Designing a nanobody against a YokE-like PH domain protein

The target is a YokE-like PH domain-containing protein from Macrococcus, possibly a single domain of it.

Target sequence: MSELFNENELSPSEKRGPGVVGTIEFQMGDQTEFTGEYMPTNKRFFMIVDMNGQPYQRVMSYDEIKGVEVEDDAVIVEFSIGKIKMRDIGNGTAQVFADFVNEHIK

Starting nanobody: EVQLLESGGGEVQPGGSLRLSCAASGFTVSDYFMHWYRQAPGKQREWVSTIIWNGGTFYAESVKGRFTISRDNAKNTLYLQMSSLRAEDTAVYYCARLPLSSGEPDVWGQGTLVTVKP

Folding the sequences together gives this model.
Amino acid sequence: MSELFNENELSPSEKRGPGVVGTIEFQMGDQTEFTGEYMPTNKRFFMIVDMNGQPYQRVMSYDEIKGVEVEDDAVIVEFSIGKIKMRDIGNGTAQVFADFVNEHIK
Amino acid sequence: EVQLLESGGGEVQPGGSLRLSCAASGFTVSDYFMHWYRQAPGKQREWVSTIIWNGGTFYAESVKGRFTISRDNAKNTLYLQMSSLRAEDTAVYYCARLPLSSGEPDVWGQGTLVTVKP
């Protein structure tokens, strides 16, 4: 499964961490499943969603994340504005991602 | 308190245009997927259009090319520019906020009526 994250988004001193790629669910008309990527860095958290062949990115601060849980090889990320489950992770490791993010919000 | 307030509805002739507005308060529209839905009499509410946090726009096939969703982040307001209106576009139009965590909108406006004369 290919990454969606663009390395050019990183600032000069910023280092990427252990990202995950999988299926994110939300409703847009009759579409309910989208390929998504979480890319945590040493500074920020990137969420990228492929919507009909176009990647859309949201950059978030670790202050906006309340926690990450792993459930049956899915991740549930609780943001200040809601929780998202990513399932069917085909790139990256759910627990490695979760441990990294949880260390950065403590 | 979180609120959405639609305006701009009215009567038009077929082929006419209207611009709907949705003023939001209590949250920042650019943090969310924002939707327009519509409900014709006796029908289920149907999705019309979406604008997402980075400005990407999406449309139901029935309105593609005729409707344009947009927003003004400084005014915290969502818009739907409707053109080439048809009788089947007659409906109450709602703006809605989609929370990040679910597939269902959690905040709805009260709606604004658009009537396209037969």

The site spans strands and loops of the target, including Ile24 to Gly29, Met47, Val49, Met51, Tyr56 to Arg58, Ile76 and the stretch from Ile81 to Lys85. The nanobody meets it with three loops, CDR1 to CDR3, and part of its framework. Numbering is sequential along each chain, and residues are the nanobody's unless assigned to the target.

All structures and binding effects here are computed, not measured. Each mutant is made from the current lead, the best design so far, and compared with it.

1. What does Ser30→Asp + His35→Gln + Asn54→Ser do to the starting design? In CDR1, Ser30 has no steady contact and His35 grazes target Gln27; in CDR2, Asn54 rests on target Tyr56. Prediction: The mutant scores far above the start and becomes the current lead. Gln35 and the Gly103 backbone both hydrogen-bond to the backbone of target Gln27, while Asp30 and Ser54 make only glancing contacts and Leu100 leaves target Phe79 and Ile81. The new bonds may explain the gain, but no swap is isolated.

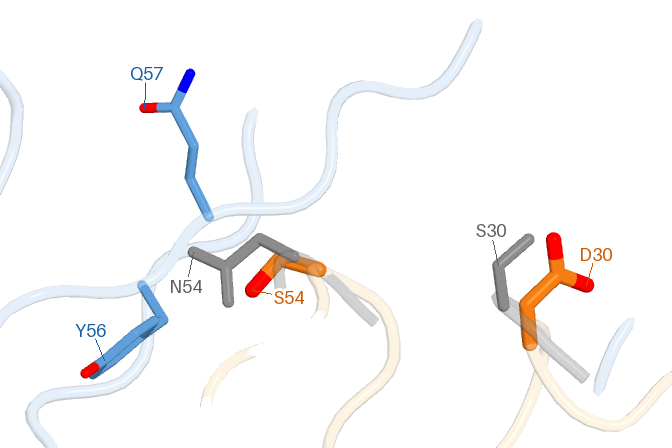
Asn54→Ser and Ser30→Asp with target Tyr56 and Gln57, showing old side chains in gray, new ones in orange and target residues in blue. Throughout, dashed lines are the polar contacts of just the one model drawn; a bond that most other predictions lack is treated as absent in the text.

2. How does Gly103→Leu fare in CDR3, where glycine bonds backbone to backbone with target Gln27? Prediction: It scores far below the current lead. Leucine keeps a bond to target Gln27 and adds contact with target Glu25, Phe26 and Thr32, but Leu100 loses target Phe26. Making room for a side chain probably disturbs the loop.

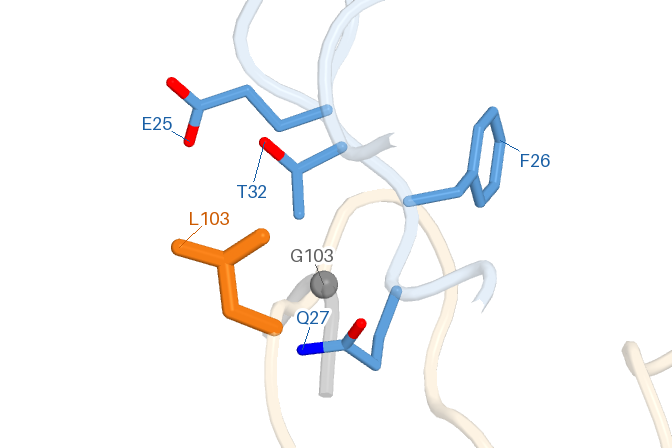
Gly103→Leu with target Glu25, Phe26, Gln27 and Thr32.

3. Gln35 bonds to the backbone of target Gln27, and Thr50 in CDR2 touches target Met28. What follows from Gln35→Ser + Thr50→Asn? Prediction: The pair scores far below the lead, with no reliable pose. Serine may be too short for the bond, and asparagine may be too polar beside methionine.

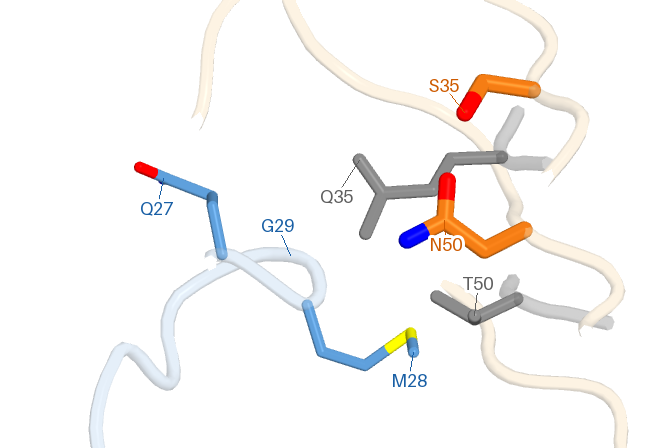
Thr50→Asn and Gln35→Ser with target Gln27, Met28 and Gly29.

4. What about Gln35→Met + Phe58→His? Gln35 bonds to target Gln27, while Phe58 in CDR2 lies against target Met28, Met51 and Tyr56. Prediction: This mutant scores far below the lead and cannot be placed with confidence. Methionine lacks glutamine's hydrogen-bonding amide, and histidine is more polar than phenylalanine; either could be responsible.

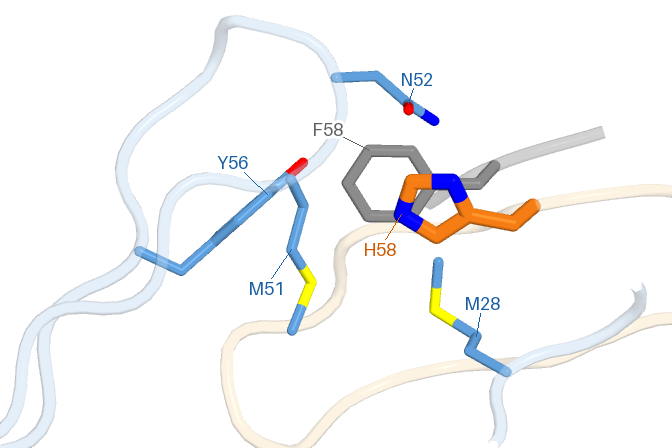
Phe58→His with target Met28, Met51, Asn52 and Tyr56.

5. Trp53 in CDR2 covers target Met47, Val49, Gln57 and Arg58. What is the effect of Trp53→His? Prediction: The swap scores far below the lead, leaving the pose uncertain. A smaller, more polar ring probably cannot cover this partly hydrophobic strand surface as tryptophan does.

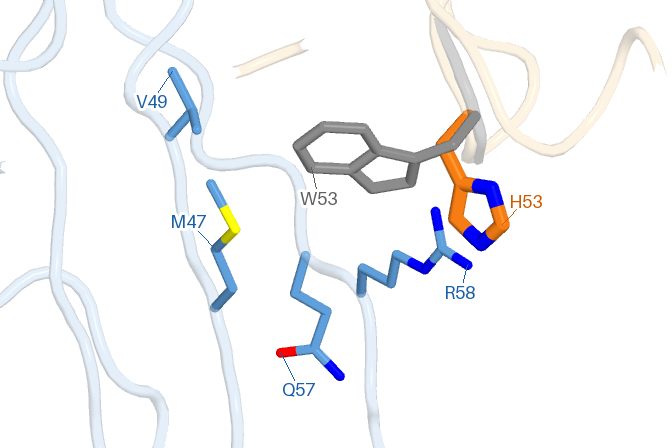
Trp53→His, laid onto the earlier pose, with target Met47, Val49, Gln57 and Arg58.

6. How does Trp53→Lys + Ser101→Tyr compare? Trp53 occupies that same patch, and Ser101 in CDR3 sits against target Gly82 and Lys83. Prediction: It scores far below the lead, and no dependable pose emerges. Losing tryptophan could be enough, given mutant 5, so tyrosine's own effect cannot be read here.

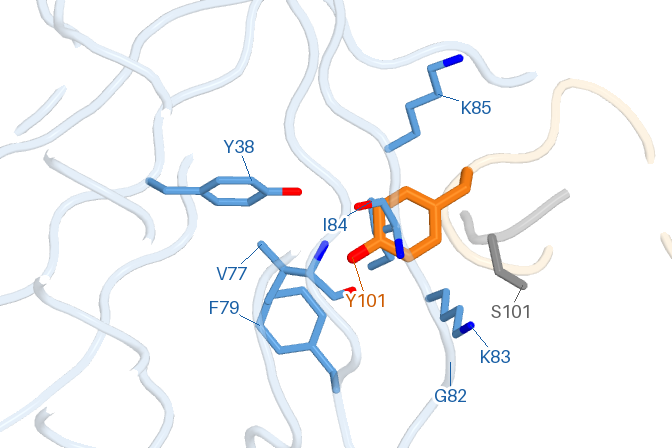
Ser101→Tyr, laid onto the earlier pose, with target residues including Gly82, Lys83, Ile84 and Lys85.

7. What happens with Gly103→Arg, at the glycine whose backbone pairs with target Gln27? Prediction: Arginine scores far below the lead. It forms a salt bridge with target Glu25, and Ser101 and Ser102 gain hydrogen bonds, but its bond to target Gln27 disappears. The added contacts apparently do not repay the rearrangement of CDR3.

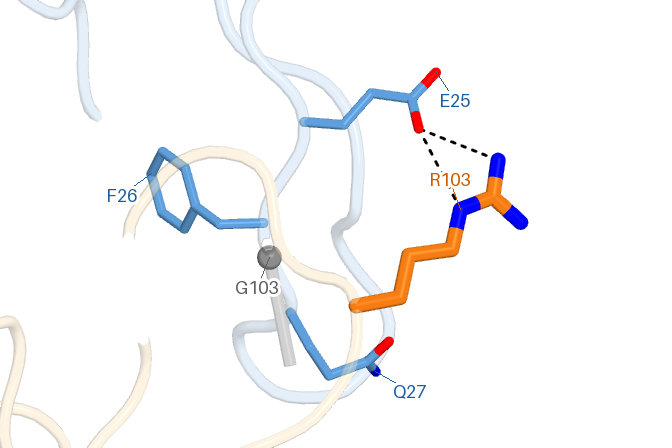
Gly103→Arg with target Glu25, Phe26 and Gln27.

8. Tyr32 in CDR1 brushes target Ile81, and Leu100 in CDR3 nestles against target Phe26 and Ile84. Where does Tyr32→Leu + Leu100→Lys land? Prediction: Far below the lead, without a trustworthy pose. Placing a charge among hydrophobic residues is a likely cost, although the swap at 32 may contribute.

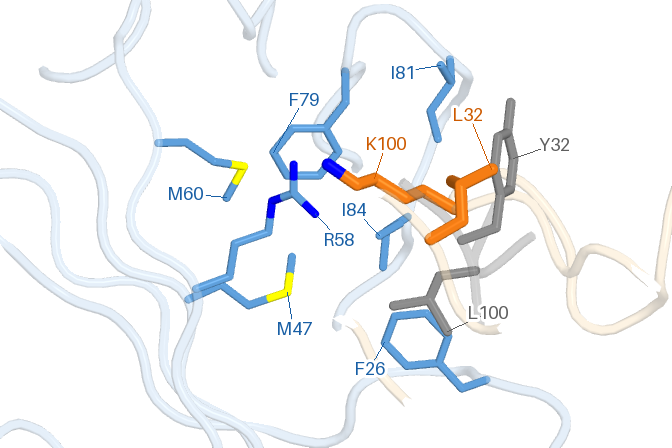
Leu100→Lys and Tyr32→Leu with target residues including Phe26, Ile81 and Ile84.

9. What does Ser101→Ile do, where serine touches target Gly82 and Lys83? Prediction: The mutant scores far below the lead. Isoleucine contacts target Lys83 and Ile84 and makes a backbone hydrogen bond with the former. These contacts do not explain the drop.

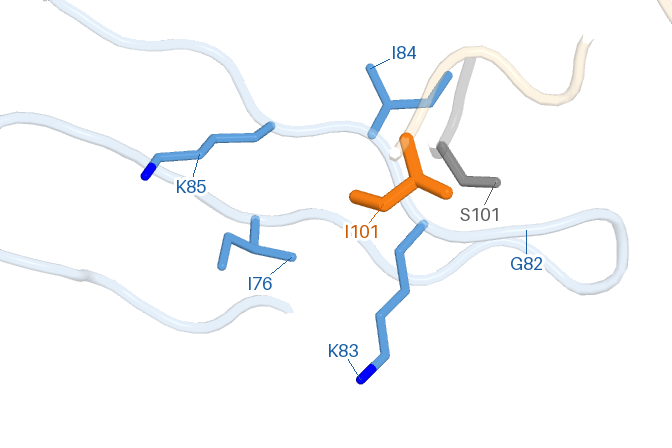
Ser101→Ile with target Ile76 and Gly82 to Lys85.

10. Thr50 meets target Met28, while Pro99 in CDR3 has no lasting contact. How does Thr50→Ile + Pro99→Asn fare? Prediction: It scores above the lead and replaces it. Ile50 stays on target Met28, Asn99 makes no steady contact, and Ser101 trades contact with target Gly82 for a bond to the backbone of target Lys83. Isoleucine may suit methionine better, or removing proline may relax CDR3; the two effects are not separated.

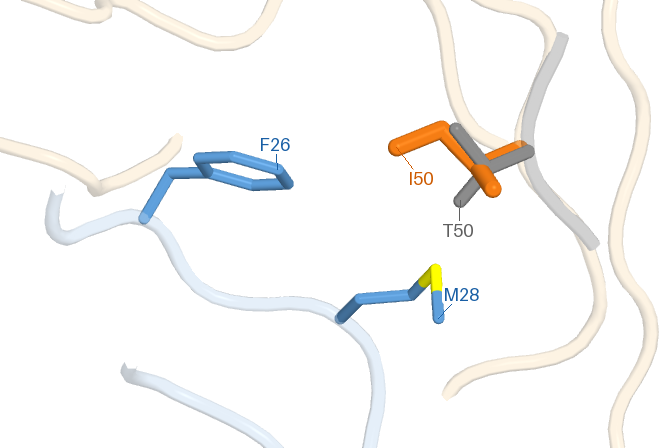
Thr50→Ile with target Phe26 and Met28.

11. Ser101 now bonds to the backbone of target Lys83. What comes of Ser101→Tyr? Prediction: Scoring above the lead, this mutant takes its place. Tyrosine lies against target Ile76, Lys83 and Lys85 and pairs backbones with target Lys83. Leu100 and Tyr32 gain bonds to the backbones of target Lys85 and Ile81, respectively. The flat ring probably suits the lysines' long hydrocarbon stems. This points to Lys53 as the problem in mutant 6, though the backgrounds differ.

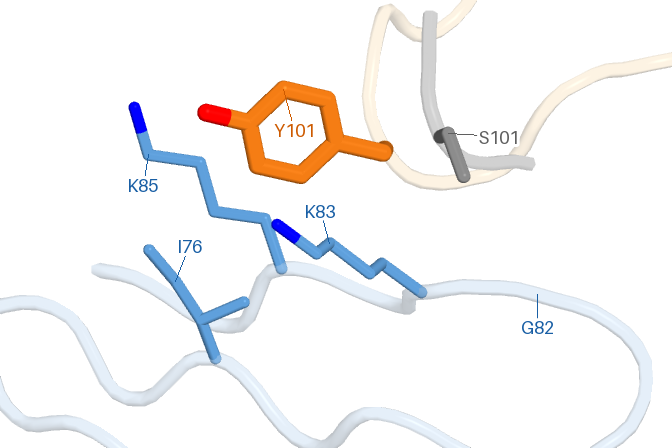
Ser101→Tyr with target Ile76, Gly82, Lys83 and Lys85.

12. What is the result of Phe33→Val + Ile52→Tyr? Phe33 in CDR1 contacts target Phe26, and Ile52 in CDR2 contacts target Met51 and Tyr56. Prediction: The pair scores far below the lead, with its placement unresolved. Valine gives up an aromatic contact, and tyrosine may crowd its neighbors; either could matter.

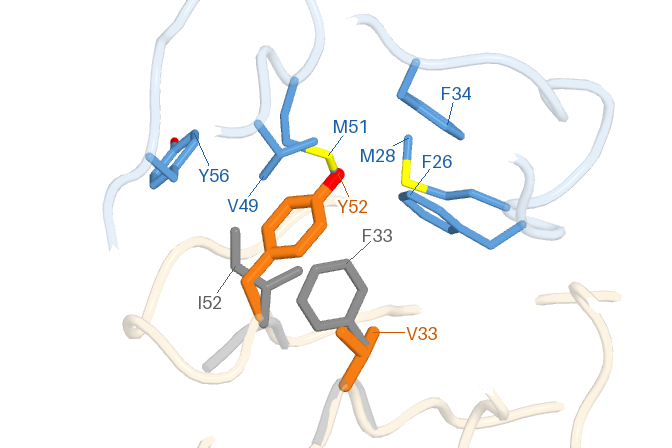
Ile52→Tyr and Phe33→Val, laid onto the earlier pose, with target residues including Phe26, Met51 and Tyr56.

13. Gly103 still pairs with the backbone of target Gln27. How does Gly103→His compare? Prediction: Histidine scores far below the lead. The pose shifts, with His103 touching target Phe26 and bonding to the backbone of target Lys83. Despite some new contacts, Asp31 and Tyr32 lose hydrogen bonds to target Arg58 and Ile81. Again, a side chain here seems hard to accommodate.

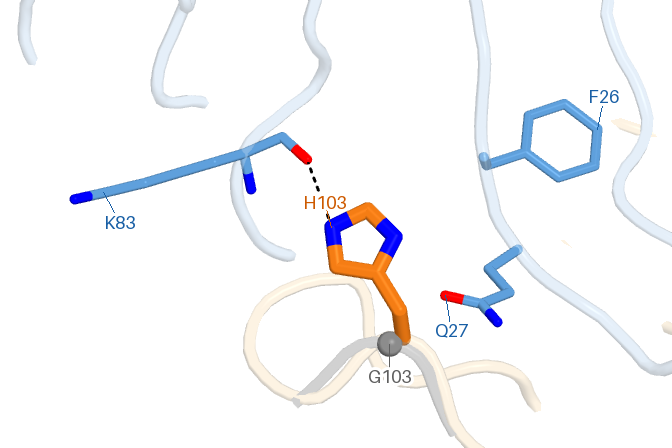
Gly103→His, with the old binder laid onto the new pose, beside target Phe26, Gln27 and Lys83.

14. What does Phe58→Lys + Tyr101→Ser do? Phe58 rests on target Met28, Met51 and Tyr56, and Tyr101 on target Ile76, Lys83 and Lys85. Prediction: It scores far below the lead. Lys58 bonds to target Gln31 and Ser101 to the backbone of target Lys83, but these polar links probably cannot replace the surface both rings covered.

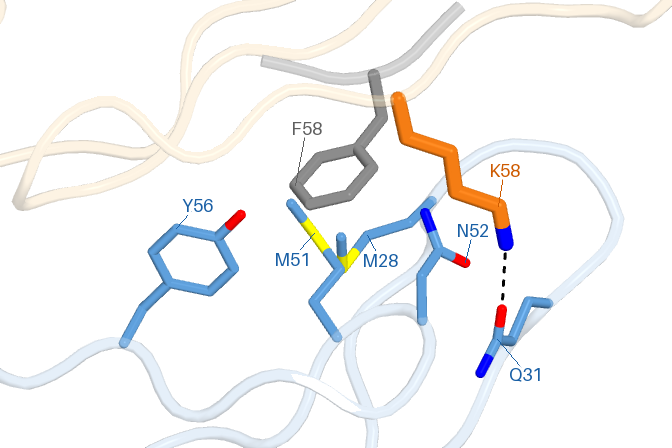
Phe58→Lys with target Met28, Gln31, Met51, Asn52 and Tyr56.

15. Trp53 covers the patch around target Val49, Tyr101 lies along target Lys83 and Lys85, and Pro105 in CDR3 skims target Gln27. What about Trp53→Gln + Tyr101→Glu + Pro105→Phe? Prediction: Together they score far below the lead and yield no convincing pose. Losing two aromatic side chains is a plausible cause, while the part played by Phe105 is unknown.

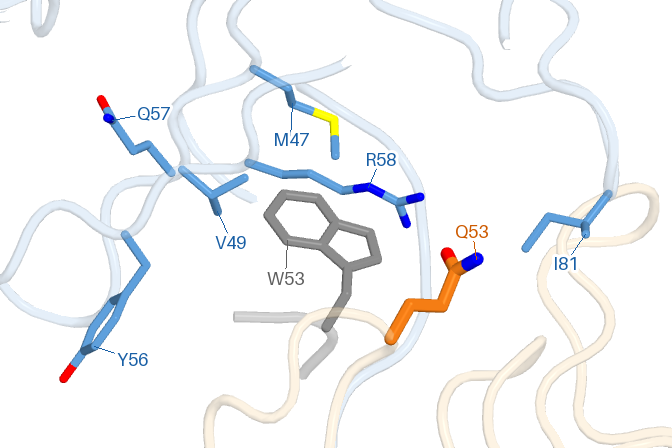
Trp53→Gln with target residues including Met47, Val49, Gln57 and Arg58.

16. How does Leu98→Asp fare in CDR3, where leucine leans on target Phe26? Prediction: The swap scores below the lead. Aspartate still touches that ring, but Tyr101 and Gly103 lose their backbone bonds to target Lys83 and Gln27. A charge beside this hydrophobic spot may unsettle the loop.

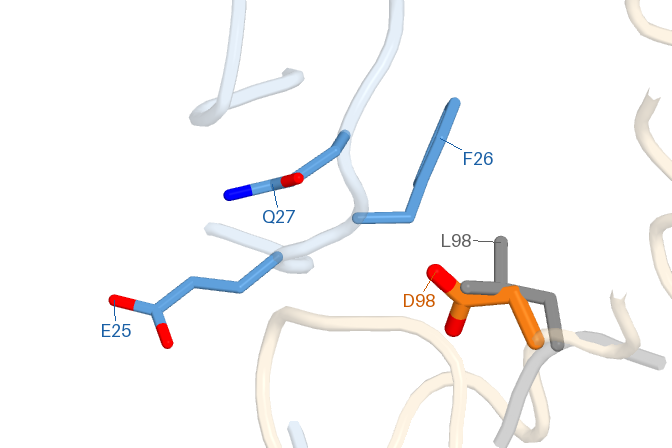
Leu98→Asp with target Glu25, Phe26 and Gln27.

17. Ser54 lightly contacts target Tyr56 and Gln57, and Leu98 meets target Phe26. What follows from Ser54→Thr + Leu98→Ser? Prediction: This mutant scores far below the lead, and its pose is unreliable. Losing leucine's hydrophobic contact would fit mutant 16, but threonine may add to the cost.

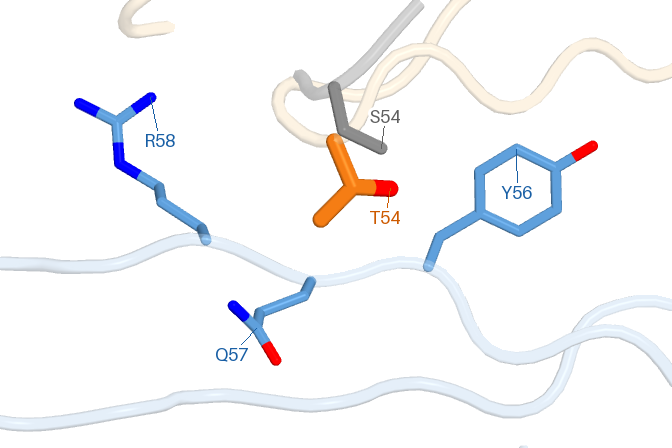
Ser54→Thr with target Tyr56, Gln57 and Arg58.

18. Where does Ile52→Leu + Tyr101→Arg + Gly103→Ala land? Ile52 touches target Met51 and Tyr56, Tyr101 spans target Ile76, Lys83 and Lys85, and Gly103 bonds to target Gln27. Prediction: It scores far below the lead. Leu52 and Ala103 keep those contacts, with alanine adding target Glu25 and Phe26. Arg101 retains only target Lys83, and Leu100 loses its bond to target Lys85. The missing ring is a likely cause, though the other swaps may share the blame.

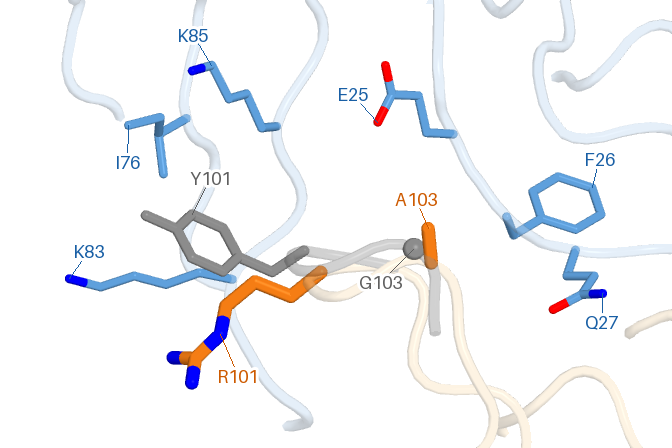
Tyr101→Arg and Gly103→Ala with target Glu25 to Gln27, Ile76, Lys83 and Lys85.

The best design overall is mutant 11, which carries Ser30→Asp + His35→Gln + Thr50→Ile + Asn54→Ser + Pro99→Asn + Ser101→Tyr. It scores far above the start, and its interface is predicted with confidence.

Final nanobody: EVQLLESGGGEVQPGGSLRLSCAASGFTVDDYFMQWYRQAPGKQREWVSIIIWSGGTFYAESVKGRFTISRDNAKNTLYLQMSSLRAEDTAVYYCARLNLYSGEPDVWGQGTLVTVKP

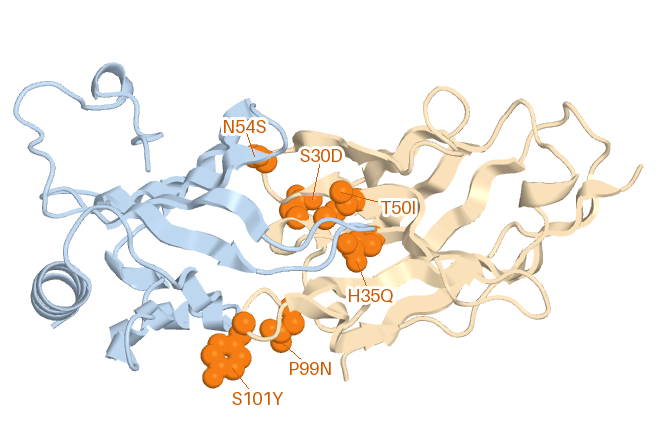
The final complex, with the target in pale blue, the binder in pale orange and side chains that differ from the start as orange spheres.

Against this target, the predictions favor a broad hydrophobic face. Aromatic side chains carry much of it: Trp53 over target Met47, Val49, Gln57 and Arg58; Phe58 on target Met28, Met51 and Tyr56; Phe33 on target Phe26; and Tyr101 along target Ile76, Lys83 and Lys85. Framework Trp47 and Ile50 meet target Met28, Ile52 meets target Met51 and Tyr56, and Leu98 and Leu100 meet target Phe26. Single swaps support Trp53, Leu98 and Tyr101, while the others rest on combined swaps or modelled contacts.

The predictions also favor hydrogen bonds to the target's backbone, from Gln35 and Gly103 to target Gln27, from Tyr32 to target Ile81, and from the CDR3 backbone to target Lys83 and Lys85. Asp31 supplies a salt bridge to target Arg58. They argue for keeping glycine at 103, and against shrinking Trp53, putting isoleucine at 101, or placing polar or charged residues on the hydrophobic patches. Extra contacts alone do not ensure stronger predicted binding.